# Changing an antibody Fv against the CI repressor

The target is the CI repressor from Acetobacteraceae: MAYTTYMTHDPLKDVIAKVGGVSELAKHLRITSQAVSQWKKIPLNRLIEVERITGIDRTRLRPELAHLFRREESQP

The starting Fv, with its heavy (H:) and light (L:) chains each numbered sequentially: VH: EVQLLESGGDLIQPGGSLRLSCAASGVTISSSNMSWVRQAPGKGLEWVSIIWITGLTSYADSVKGRFTISRDNSKNTLYLQMHSLRAEDTAVYYCARTHKRMSFDVWGKGTTVTVSS VL: DIVMTQSPSFLSASVGDRVTITCRASQGIYFDLAWYQQKPGKAPKLLIQAASILQSGVPSRFSGSGSGTEFTLTISSLQPEDFATYYCQQHYAFPLTFGQGTKVEIK

Predicted complex (target, then binder):
């Protein structure tokens, strides 16, 4: 049951926590904190960059679009 | 294989300064997240600082303003510059490769810093 | 800061026993938890990340489970080489934080 609570996840909130704040995410992406603060979801054009910085898989970042991602074989 | 080797640990008086080095092989430091993690004698582990793949840096509150993490990409070496050292900074300092998930998947052998009058 | 609390702090067990170590987070951390083994005089070794992902070269007797705030590390059949201190670490949010450790002694 506790699992379900954390599965109502907000990927943007998770990303912000991972990097230590809105300002920190904005610095990583080289955009303004105001721009990040206006996001409701991580923009599609930022998914690869956010995945690289945070290690959060793009299918978690935008789960509603997971069917559109063609997963490549994992490489070492 | 990735190997990390720390150096520069010493016995030093409170208020002193020290620079730790971590020589890396099998990884390009500039393409990895890299951290310092410390362990006081008989105590647990404490994350100290990270340099992210983006070049940004973050610090634990206990060291913020006193420690600076940096890297020299031409030498493939990570540094921790420590100032205003306190007895509480006494620890083994580990250099660690920081996985993109923010676990520590490769560790050096550690270098010992002792801050004592 | 997310406080990680391990129990027990000390554990004494016999070879062959099933050993369970618990780690609790002061807030939800999803699955973002790692386990480390540290033997005396050595650096920690990553065993598990993301609660249950066993790292390459780690014996299959080690397993991890849990999500949210409660996590376990299990050693299904304790071996003499498993005496060590075990640490959990949340990797959900900065600052990254560790549990206080669980020392496992073999009788």
């Amino acid at each position: 049951m506790a699992y379900t609570t954390y599965m109502t996840h907000d990927p943007l909130k998770d990303v912000i926590a991972k990097v230590g704040g809105v300002s920190e995410l904005a610095k990583h992406l080289r955009i303004t904190s105001q721009a990040v603060s206006q996001w409701k979801k991580i923009p599609l054009n930022r998914l690869i960059e956010v995945e690289r910085i945070t290690g959060i898989d793009r299918t978690r970042l935008r789960p509603e679009l997971a069917h559109l991602f063609r997963r490549e074989e994992s490489q070492p | 294989e990735v190997q990390l080797l720390e150096s520069g640990g010493d016995l030093i008086q409170p208020g002193g300064s020290l620079r730790l080095s971590c020589a890396a092989s099998g990884v390009t430091i500039s393409s990895s997240n890299m951290s310092w993690v410390r362990q006081a004698p008989g105590k647990g582990l404490e994350w100290v600082s990270i340099i992210w793949i983006t070049g940004l840096t973050s610090y634990a509150d206990s060291v913020k303003g006193r420690f600076t993490i940096s890297r020299d990409n031409s030498k493939n070496t990570l540094y921790l510059q420590m100032h205003s050292l306190r007895a509480e900074d006494t620890a083994v300092y580990y250099c660690a490769r920081t996985h993109k998930r923010m676990s520590f998947d490769v560790w050096g052998k550690g270098t010992t810093v002792t801050v004592s009058s | 800061d997310i406080v990680m609390t391990q129990s027990p702090s000390f554990l004494s067990a016999s070879v062959g026993d099933r050993v369970t170590i618990t780690c609790r987070a002061s807030q939800g951390i999803y699955f973002d938890l790692a386990w480390y083994q540290q033997k005396p005089g050595k650096a920690p070794k990553l065993l598990i990340q993301a609660a249950s992902i066993l790292q390459s070269g780690v014996p299959s007797r080690f397993s991890g489970s849990g999500s949210g705030t409660e996590f376990t590390l299990t050693i299904s059949s304790l071996q003499p080489e498993d005496f060590a201190t075990y640490y959990c670490q949340q990797h959900y949010a900065f600052p990254l934080t560790f549990g206080q450790g669980t020392k496992v002694e073999i009788k």

Every structure and binding outcome here is a prediction, with no experimental measurement behind it.

## Design 1: L:Phe31→Ile and L:Tyr92→Trp

This design is predicted to bind much more weakly than the starting Fv, which remains the template. There, L:Phe31 in CDR-L1 only grazes target Met7, while L:Tyr92 in CDR-L3 hydrogen-bonds to target Asp14 and rests against Asp14 and Ala17. Tryptophan may be too bulky for that spot, but the new complex cannot be modelled reliably, and neither change is tested alone.

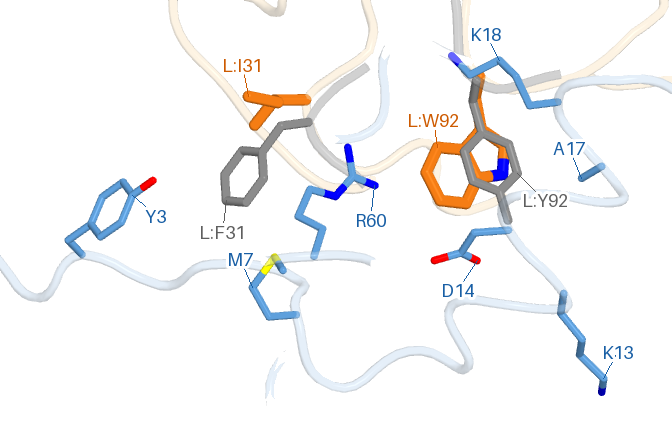
L:Tyr92→Trp and L:Phe31→Ile near target Met7, Asp14 and Ala17, with old side chains gray, new ones orange and target residues blue. Each close-up shows one of several predicted models, with close polar atoms joined by dashes; the discussion ignores those that don't recur across predictions.

## Design 2: H:Leu56→His, L:Tyr30→His, L:Phe31→Tyr and L:Tyr92→Leu

Predicted binding is again much weaker. In the template, H:Leu56 in CDR-H2 lies against target Lys27 and His28, and L:Tyr30 in CDR-L1 against target Met7, His9 and Arg60. Altering both while removing the L:Tyr92 ring may disturb several patches at once, though no dependable structure emerges to confirm it.

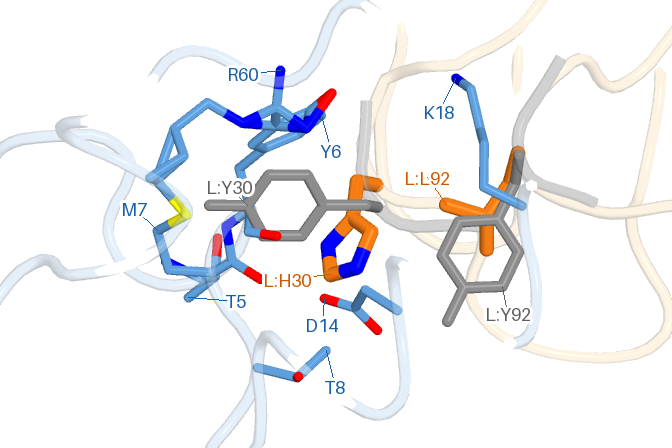
L:Tyr30→His and L:Tyr92→Leu with target Met7, Asp14, Lys18 and Arg60.

## Design 3: H:Asn33→His and L:His91→Glu

With this pair the Fv is predicted to bind more tightly, and it becomes the template. H:Asn33 in CDR-H1 has no lasting contact, whereas the longer histidine reaches target Ile53 and hydrogen-bonds to its backbone. In CDR-L3, L:Glu91 keeps a backbone hydrogen bond to target Lys18 and brings a complementary negative charge. Either change could account for the gain.

Elsewhere, L:Tyr30 gains a hydrogen bond to target Asp14, while H:Arg101 and L:Phe94 lose contacts with target Lys18.

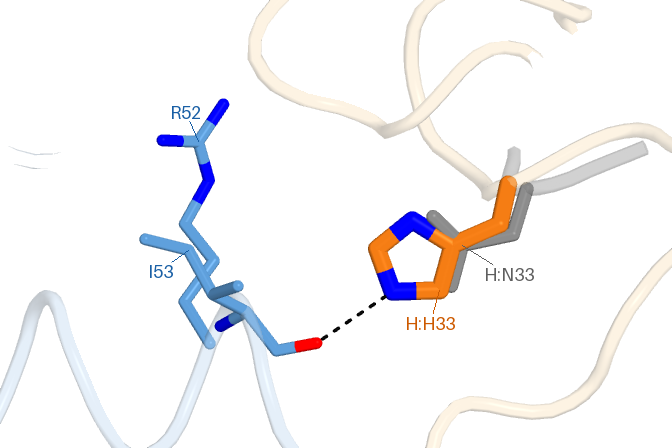
H:Asn33→His beside target Arg52 and Ile53.

## Design 4: L:Phe31→Tyr and L:Phe94→Glu

This variant is predicted to bind much more weakly than the new template. Before the changes, L:Phe31 touches target Ala2, and L:Phe94 in CDR-L3 shares a backbone hydrogen bond with target Ala17. Glutamate could make that bond too, so the cost may lie in burying a charge where a nonpolar ring sat. The variant's placement is too uncertain to check this.

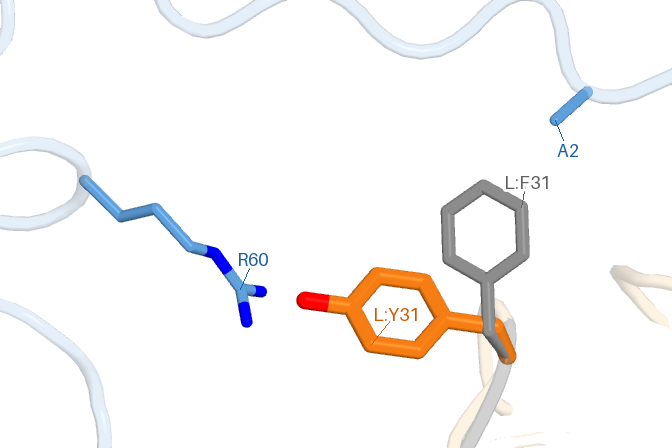
L:Phe31→Tyr laid onto the template's pose, with target Ala2 and Arg60.

## Design 5: H:Thr98→Ser, H:Lys100→Gly, L:Phe31→Tyr and L:Tyr92→Phe

Predicted binding tightens, and all four changes enter the template. In CDR-H3, H:Gly100 replaces lysine's packing against target Gly55 with a hydrogen bond between backbones, perhaps helped by glycine's flexibility. Neither residue at H:98 holds a target contact.

L:Tyr31 leaves target Ala2 and brushes Arg60, while L:Phe92, lacking the hydroxyl, keeps only its packing against target Asp14. L:Asp32 gains a salt bridge to target Arg60, and H:Met102 and L:Phe94 settle against target Thr54 and Lys18, respectively. No single change can be credited.

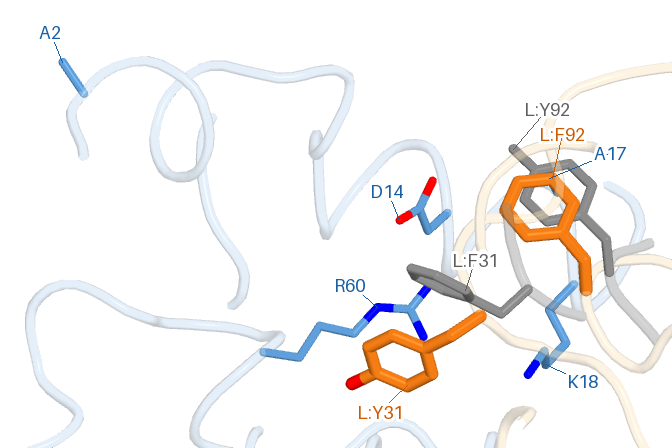
L:Tyr92→Phe and L:Phe31→Tyr with target Ala2, Asp14, Ala17 and Arg60.

## Design 6: H:Ile53→Val and L:Asp32→Tyr

The result is predicted to bind much more weakly. H:Val53 in CDR-H2 contacts target Arg52 just as isoleucine does. In CDR-L1, however, L:Tyr32 trades the salt bridge with target Arg60 for packing against Ile56. Replacing a small, charge-paired residue with a large neutral ring is the likelier cause.

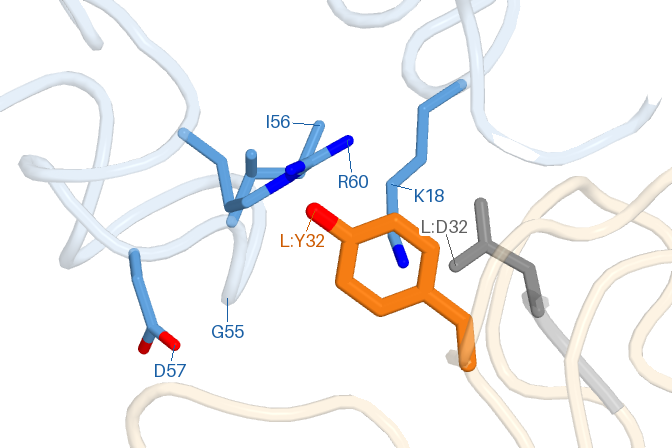
L:Asp32→Tyr among target Lys18, Ile56 and Arg60.

## Design 7: H:Gly100→Pro and L:Phe92→Leu

Here the prediction is weaker binding. H:Pro100 preserves the backbone bond to target Gly55, although nearby H:Met102 loses target Thr54. L:Leu92 gives up the ring's contact with target Asp14 and only skims Lys18 and Arg60. A flat aromatic side chain may fill this space better, but proline's stiffness could also contribute.

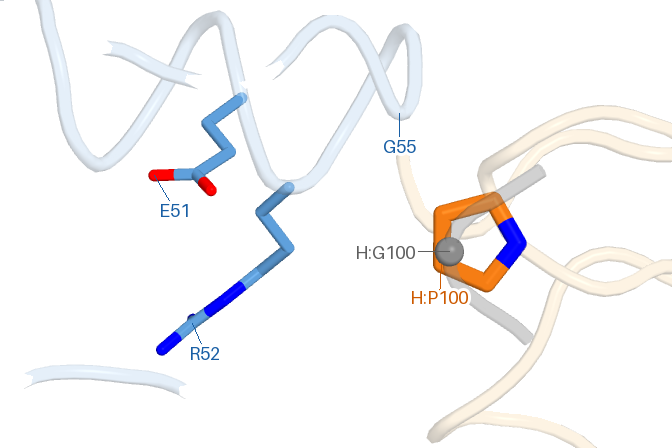
H:Gly100→Pro with target Glu51, Arg52 and Gly55.

## Design 8: H:Trp52→Gln and H:Thr54→Asn

These CDR-H2 changes give a design predicted to bind much more weakly. The template's H:Trp52 spans target Val19, His28 and Ile53, while H:Thr54 touches the latter two and hydrogen-bonds to His28. No reliable complex is obtained for the variant, but two polar amides probably cover this largely hydrophobic patch poorly.

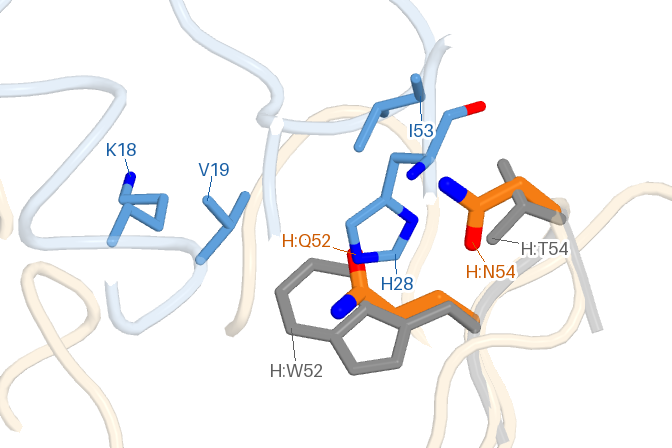
H:Trp52→Gln and H:Thr54→Asn laid onto the template's pose, with target Val19, His28 and Ile53.

## Design 9: H:Ile53→Pro, H:Gly100→Thr, L:Asp32→Asn and L:Phe92→His

Much weaker binding is predicted for this combination. The replaced residues contact target Arg52, Gly55, Arg60 and Asp14, respectively, and where their successors sit is unresolved. Asparagine lacks the charge for the Arg60 salt bridge, and proline may distort CDR-H2, but the four effects cannot be separated.

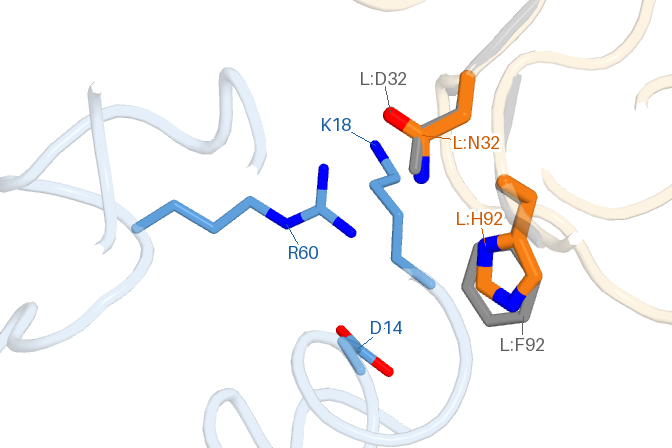
L:Phe92→His and L:Asp32→Asn laid onto the template's pose, with target Asp14, Lys18 and Arg60.

## Design 10: H:Ile53→Val and L:Phe92→Tyr

Predicted binding is about the same, so the template stays. H:Val53 still meets target Arg52, and L:Tyr92 restores the hydrogen bond to target Asp14. That bond may add little because both partners must give up water to form it. Valine's apparent harmlessness here also points to L:Asp32→Tyr as the costly change in design 6.

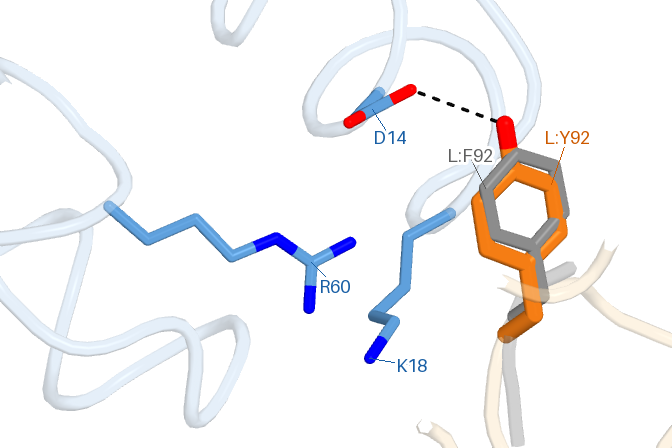
L:Phe92→Tyr beside target Asp14, Lys18 and Arg60.

## Design 11: H:Leu56→Tyr, H:Gly100→Ile, L:Glu91→Asp and L:Phe92→Glu

This Fv is predicted to bind more weakly. H:Tyr56 retains the contacts with target Lys27 and His28, and L:Asp91 the backbone bond to target Lys18, but H:Ile100 loses the bond to target Gly55. L:Glu92 forms a salt bridge with target Arg60 while sitting close to the negatively charged Asp14. Repulsion and the missing ring may outweigh the new attraction.

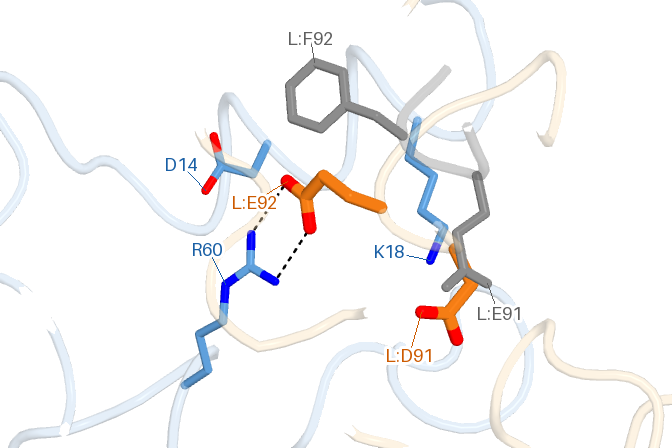
L:Phe92→Glu and L:Glu91→Asp with target Asp14, Lys18 and Arg60.

## Design 12: H:Gly100→Tyr and L:Tyr30→Arg

The pair leaves predicted binding essentially unchanged and is not kept. H:Tyr100 exchanges the backbone bond to target Gly55 for hydrogen bonds to Glu51 and Asp57. L:Arg30 loses tyrosine's contacts with target His9 and pairs with Asp14, but also approaches the positively charged Arg60. Gains and losses plausibly cancel.

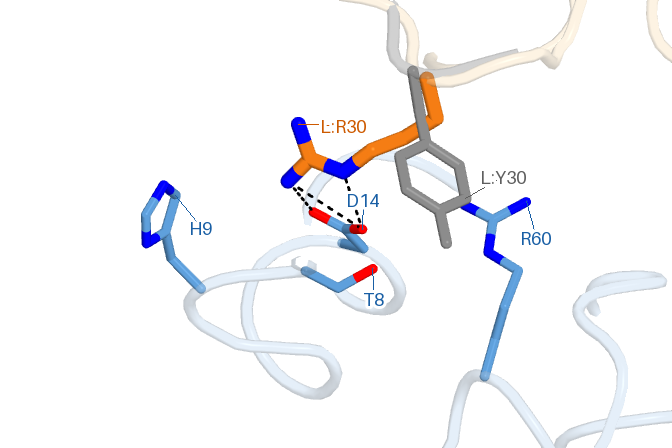
L:Tyr30→Arg among target His9, Asp14 and Arg60.

## Design 13: H:Leu56→Val and L:Phe94→Leu

This design is predicted to bind more tightly and takes over as the template. The smaller H:Val56 still reaches target Lys27 and His28. Where L:Phe94 leans on target Lys18, leucine fits against Val19 and Gly20 and makes a backbone hydrogen bond with Ala17. H:Trp52 also picks up target Lys18.

A better nonpolar fit may explain the gain, though neither change is isolated. It comes despite the loss of heavy-chain packing against target Arg52 and Thr54 and of the bond to Gly55.

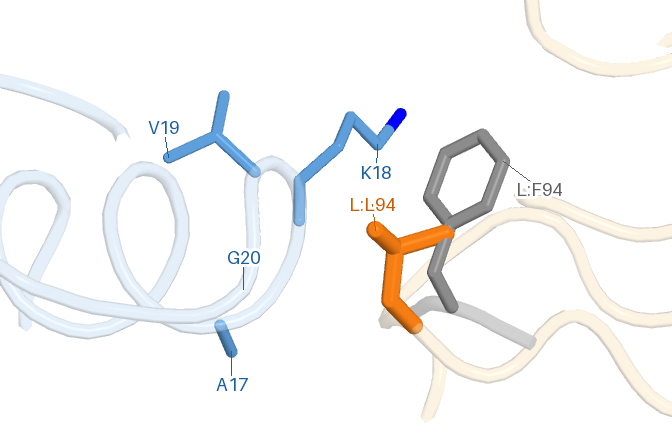
L:Phe94→Leu with target Ala17, Lys18, Val19 and Gly20.

## Design 14: H:Gly100→Val and L:Tyr31→Val

The variant is predicted to bind about as tightly as the template, which is retained. Both glycine and valine at H:100 merely graze target Thr54 and Gly55, and L:Val31 loses only a glancing contact with target Arg60. Both positions seem peripheral here. L:Asp32 gains a salt bridge to target Lys18 without evident net benefit.

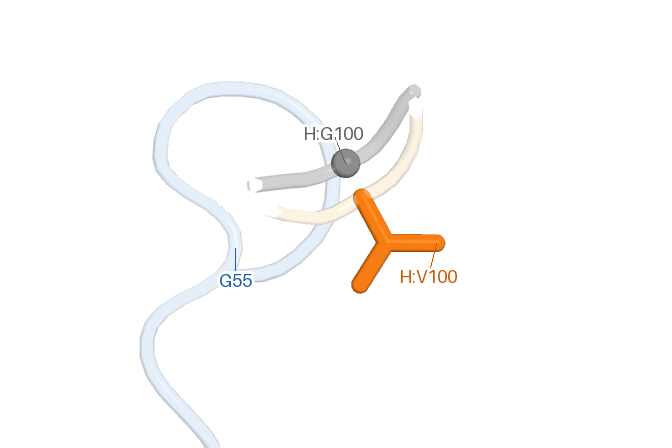
H:Gly100→Val beside target Gly55.

## Design 15: H:Ser58→Gly, L:Tyr31→His, L:Asp32→Gln and L:Ala93→Arg

Together these changes are predicted to weaken binding greatly. H:Gly58 in CDR-H2 drops a faint contact with target Val19. L:His31 and L:Gln32 hydrogen-bond to target Arg60 and Lys18, respectively, but the Arg60 salt bridge is gone. L:Arg93 in CDR-L3 still touches target Ala17, yet neighbouring L:Leu94 loses its hold on target Ala17 and Val19. The missing charge pair and a shifted loop are both plausible causes.

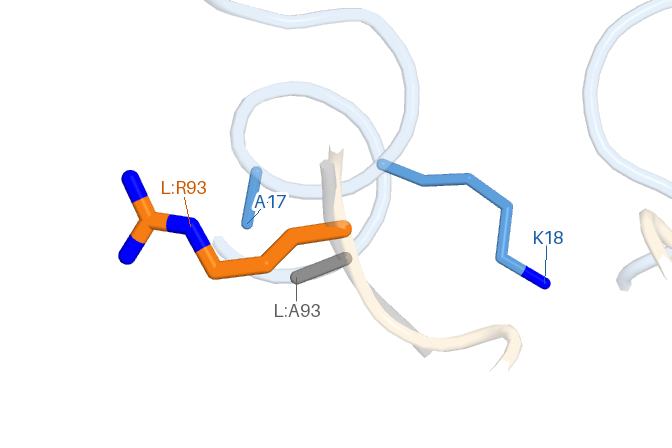
L:Ala93→Arg with target Ala17 and Lys18.

## Design 16: H:Trp52→Ile, H:Val56→Trp, L:Tyr30→Gln and L:Glu91→Gln

This design, too, is predicted to bind much more weakly. It removes the H:Trp52 ring from target Lys18, Val19, His28 and Ile53, and the L:Tyr30 ring from target His9 and Arg60. It also neutralizes L:Glu91, which forms a salt bridge with target Lys18 in the template, and adds bulk beside target Lys27. Any of these could matter, and there is no trustworthy structure to distinguish them.

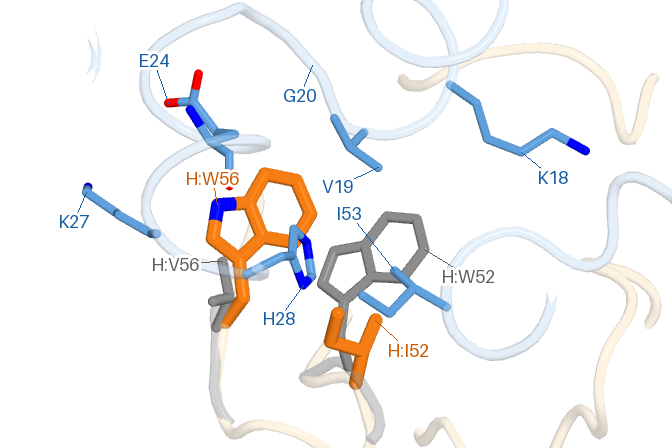
H:Trp52→Ile and H:Val56→Trp laid onto the template's pose, with target Val19, Lys27, His28 and Ile53.

## Design 17: H:Thr54→Ser, H:Val56→Ile, H:Ser58→Asn and L:Tyr30→Phe

The Fv carrying these changes is predicted to bind more weakly. H:Ile56 and L:Phe30 preserve their predecessors' contacts, and H:Asn58 stays at the margin. H:Ser54 keeps the hydrogen bond to target His28 but no longer packs against His28 or Ile53, suggesting that threonine's methyl group is useful. L:Leu94 also slips off target Gly20.

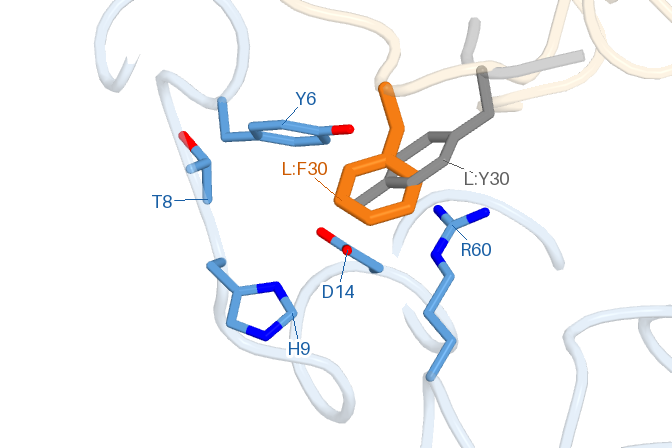
L:Tyr30→Phe with target His9, Asp14 and Arg60.

## Design 18: H:Gly100→Arg and L:Phe92→Tyr

Predicted binding holds about level, and the template stands. H:Arg100 turns a marginal contact into a salt bridge with target Glu51 and a backbone bond with Gly55. L:Tyr92 adds a hydrogen bond to target Asp14 and packing against Ala17. The contacts alone do not explain why this brings no gain.

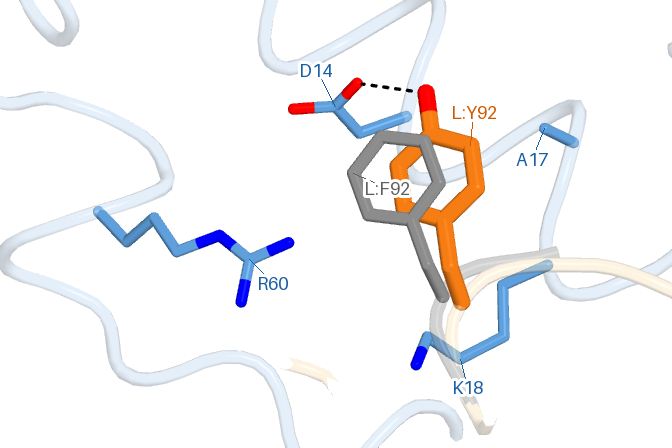
L:Phe92→Tyr with target Asp14, Ala17, Lys18 and Arg60.

## What this target wants from a binder

The best design overall is design 13, predicted to bind much more tightly than the starting Fv, with a confidently modelled interface. It carries H:Asn33→His, H:Leu56→Val, H:Thr98→Ser, H:Lys100→Gly, L:Phe31→Tyr, L:His91→Glu, L:Tyr92→Phe and L:Phe94→Leu.

Its sequence: VH: EVQLLESGGDLIQPGGSLRLSCAASGVTISSSHMSWVRQAPGKGLEWVSIIWITGVTSYADSVKGRFTISRDNSKNTLYLQMHSLRAEDTAVYYCARSHGRMSFDVWGKGTTVTVSS VL: DIVMTQSPSFLSASVGDRVTITCRASQGIYYDLAWYQQKPGKAPKLLIQAASILQSGVPSRFSGSGSGTEFTLTISSLQPEDFATYYCQQEFALPLTFGQGTKVEIK

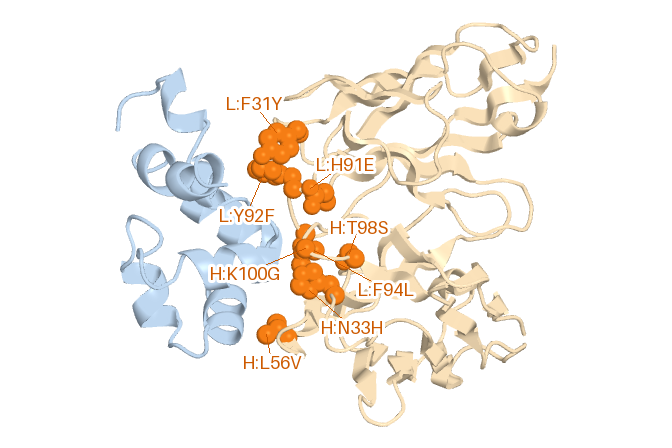
The final complex, with the target pale blue, the binder pale orange and side chains that differ from the start as orange spheres.

Because changes come in groups, preferences at individual positions remain inferences. On the heavy chain, the predictions favor covering target Val19, His28 and Ile53 with the large ring of H:Trp52, supported by H:Thr54 and H:His33, which each combine packing with a hydrogen bond. A compact nonpolar residue such as H:Val56 suffices beside target Lys27.

On the light chain, they favor acidic L:Asp32 and L:Glu91 opposite target Arg60 and Lys18, and phenylalanine or tyrosine at L:92 against target Asp14. Small L:Ala93 and aliphatic L:Leu94 suit the target's stretch from Ala17 to Gly20. L:Tyr30 covers target His9 and Arg60, though arginine is tolerated there in one pairing. H:100 and L:31 accept varied side chains, and extra polar contacts from H:100 bring no clear predicted gain.

The predictions argue against shrinking H:Trp52, neutralizing L:Asp32, or placing charges at L:92 through L:94.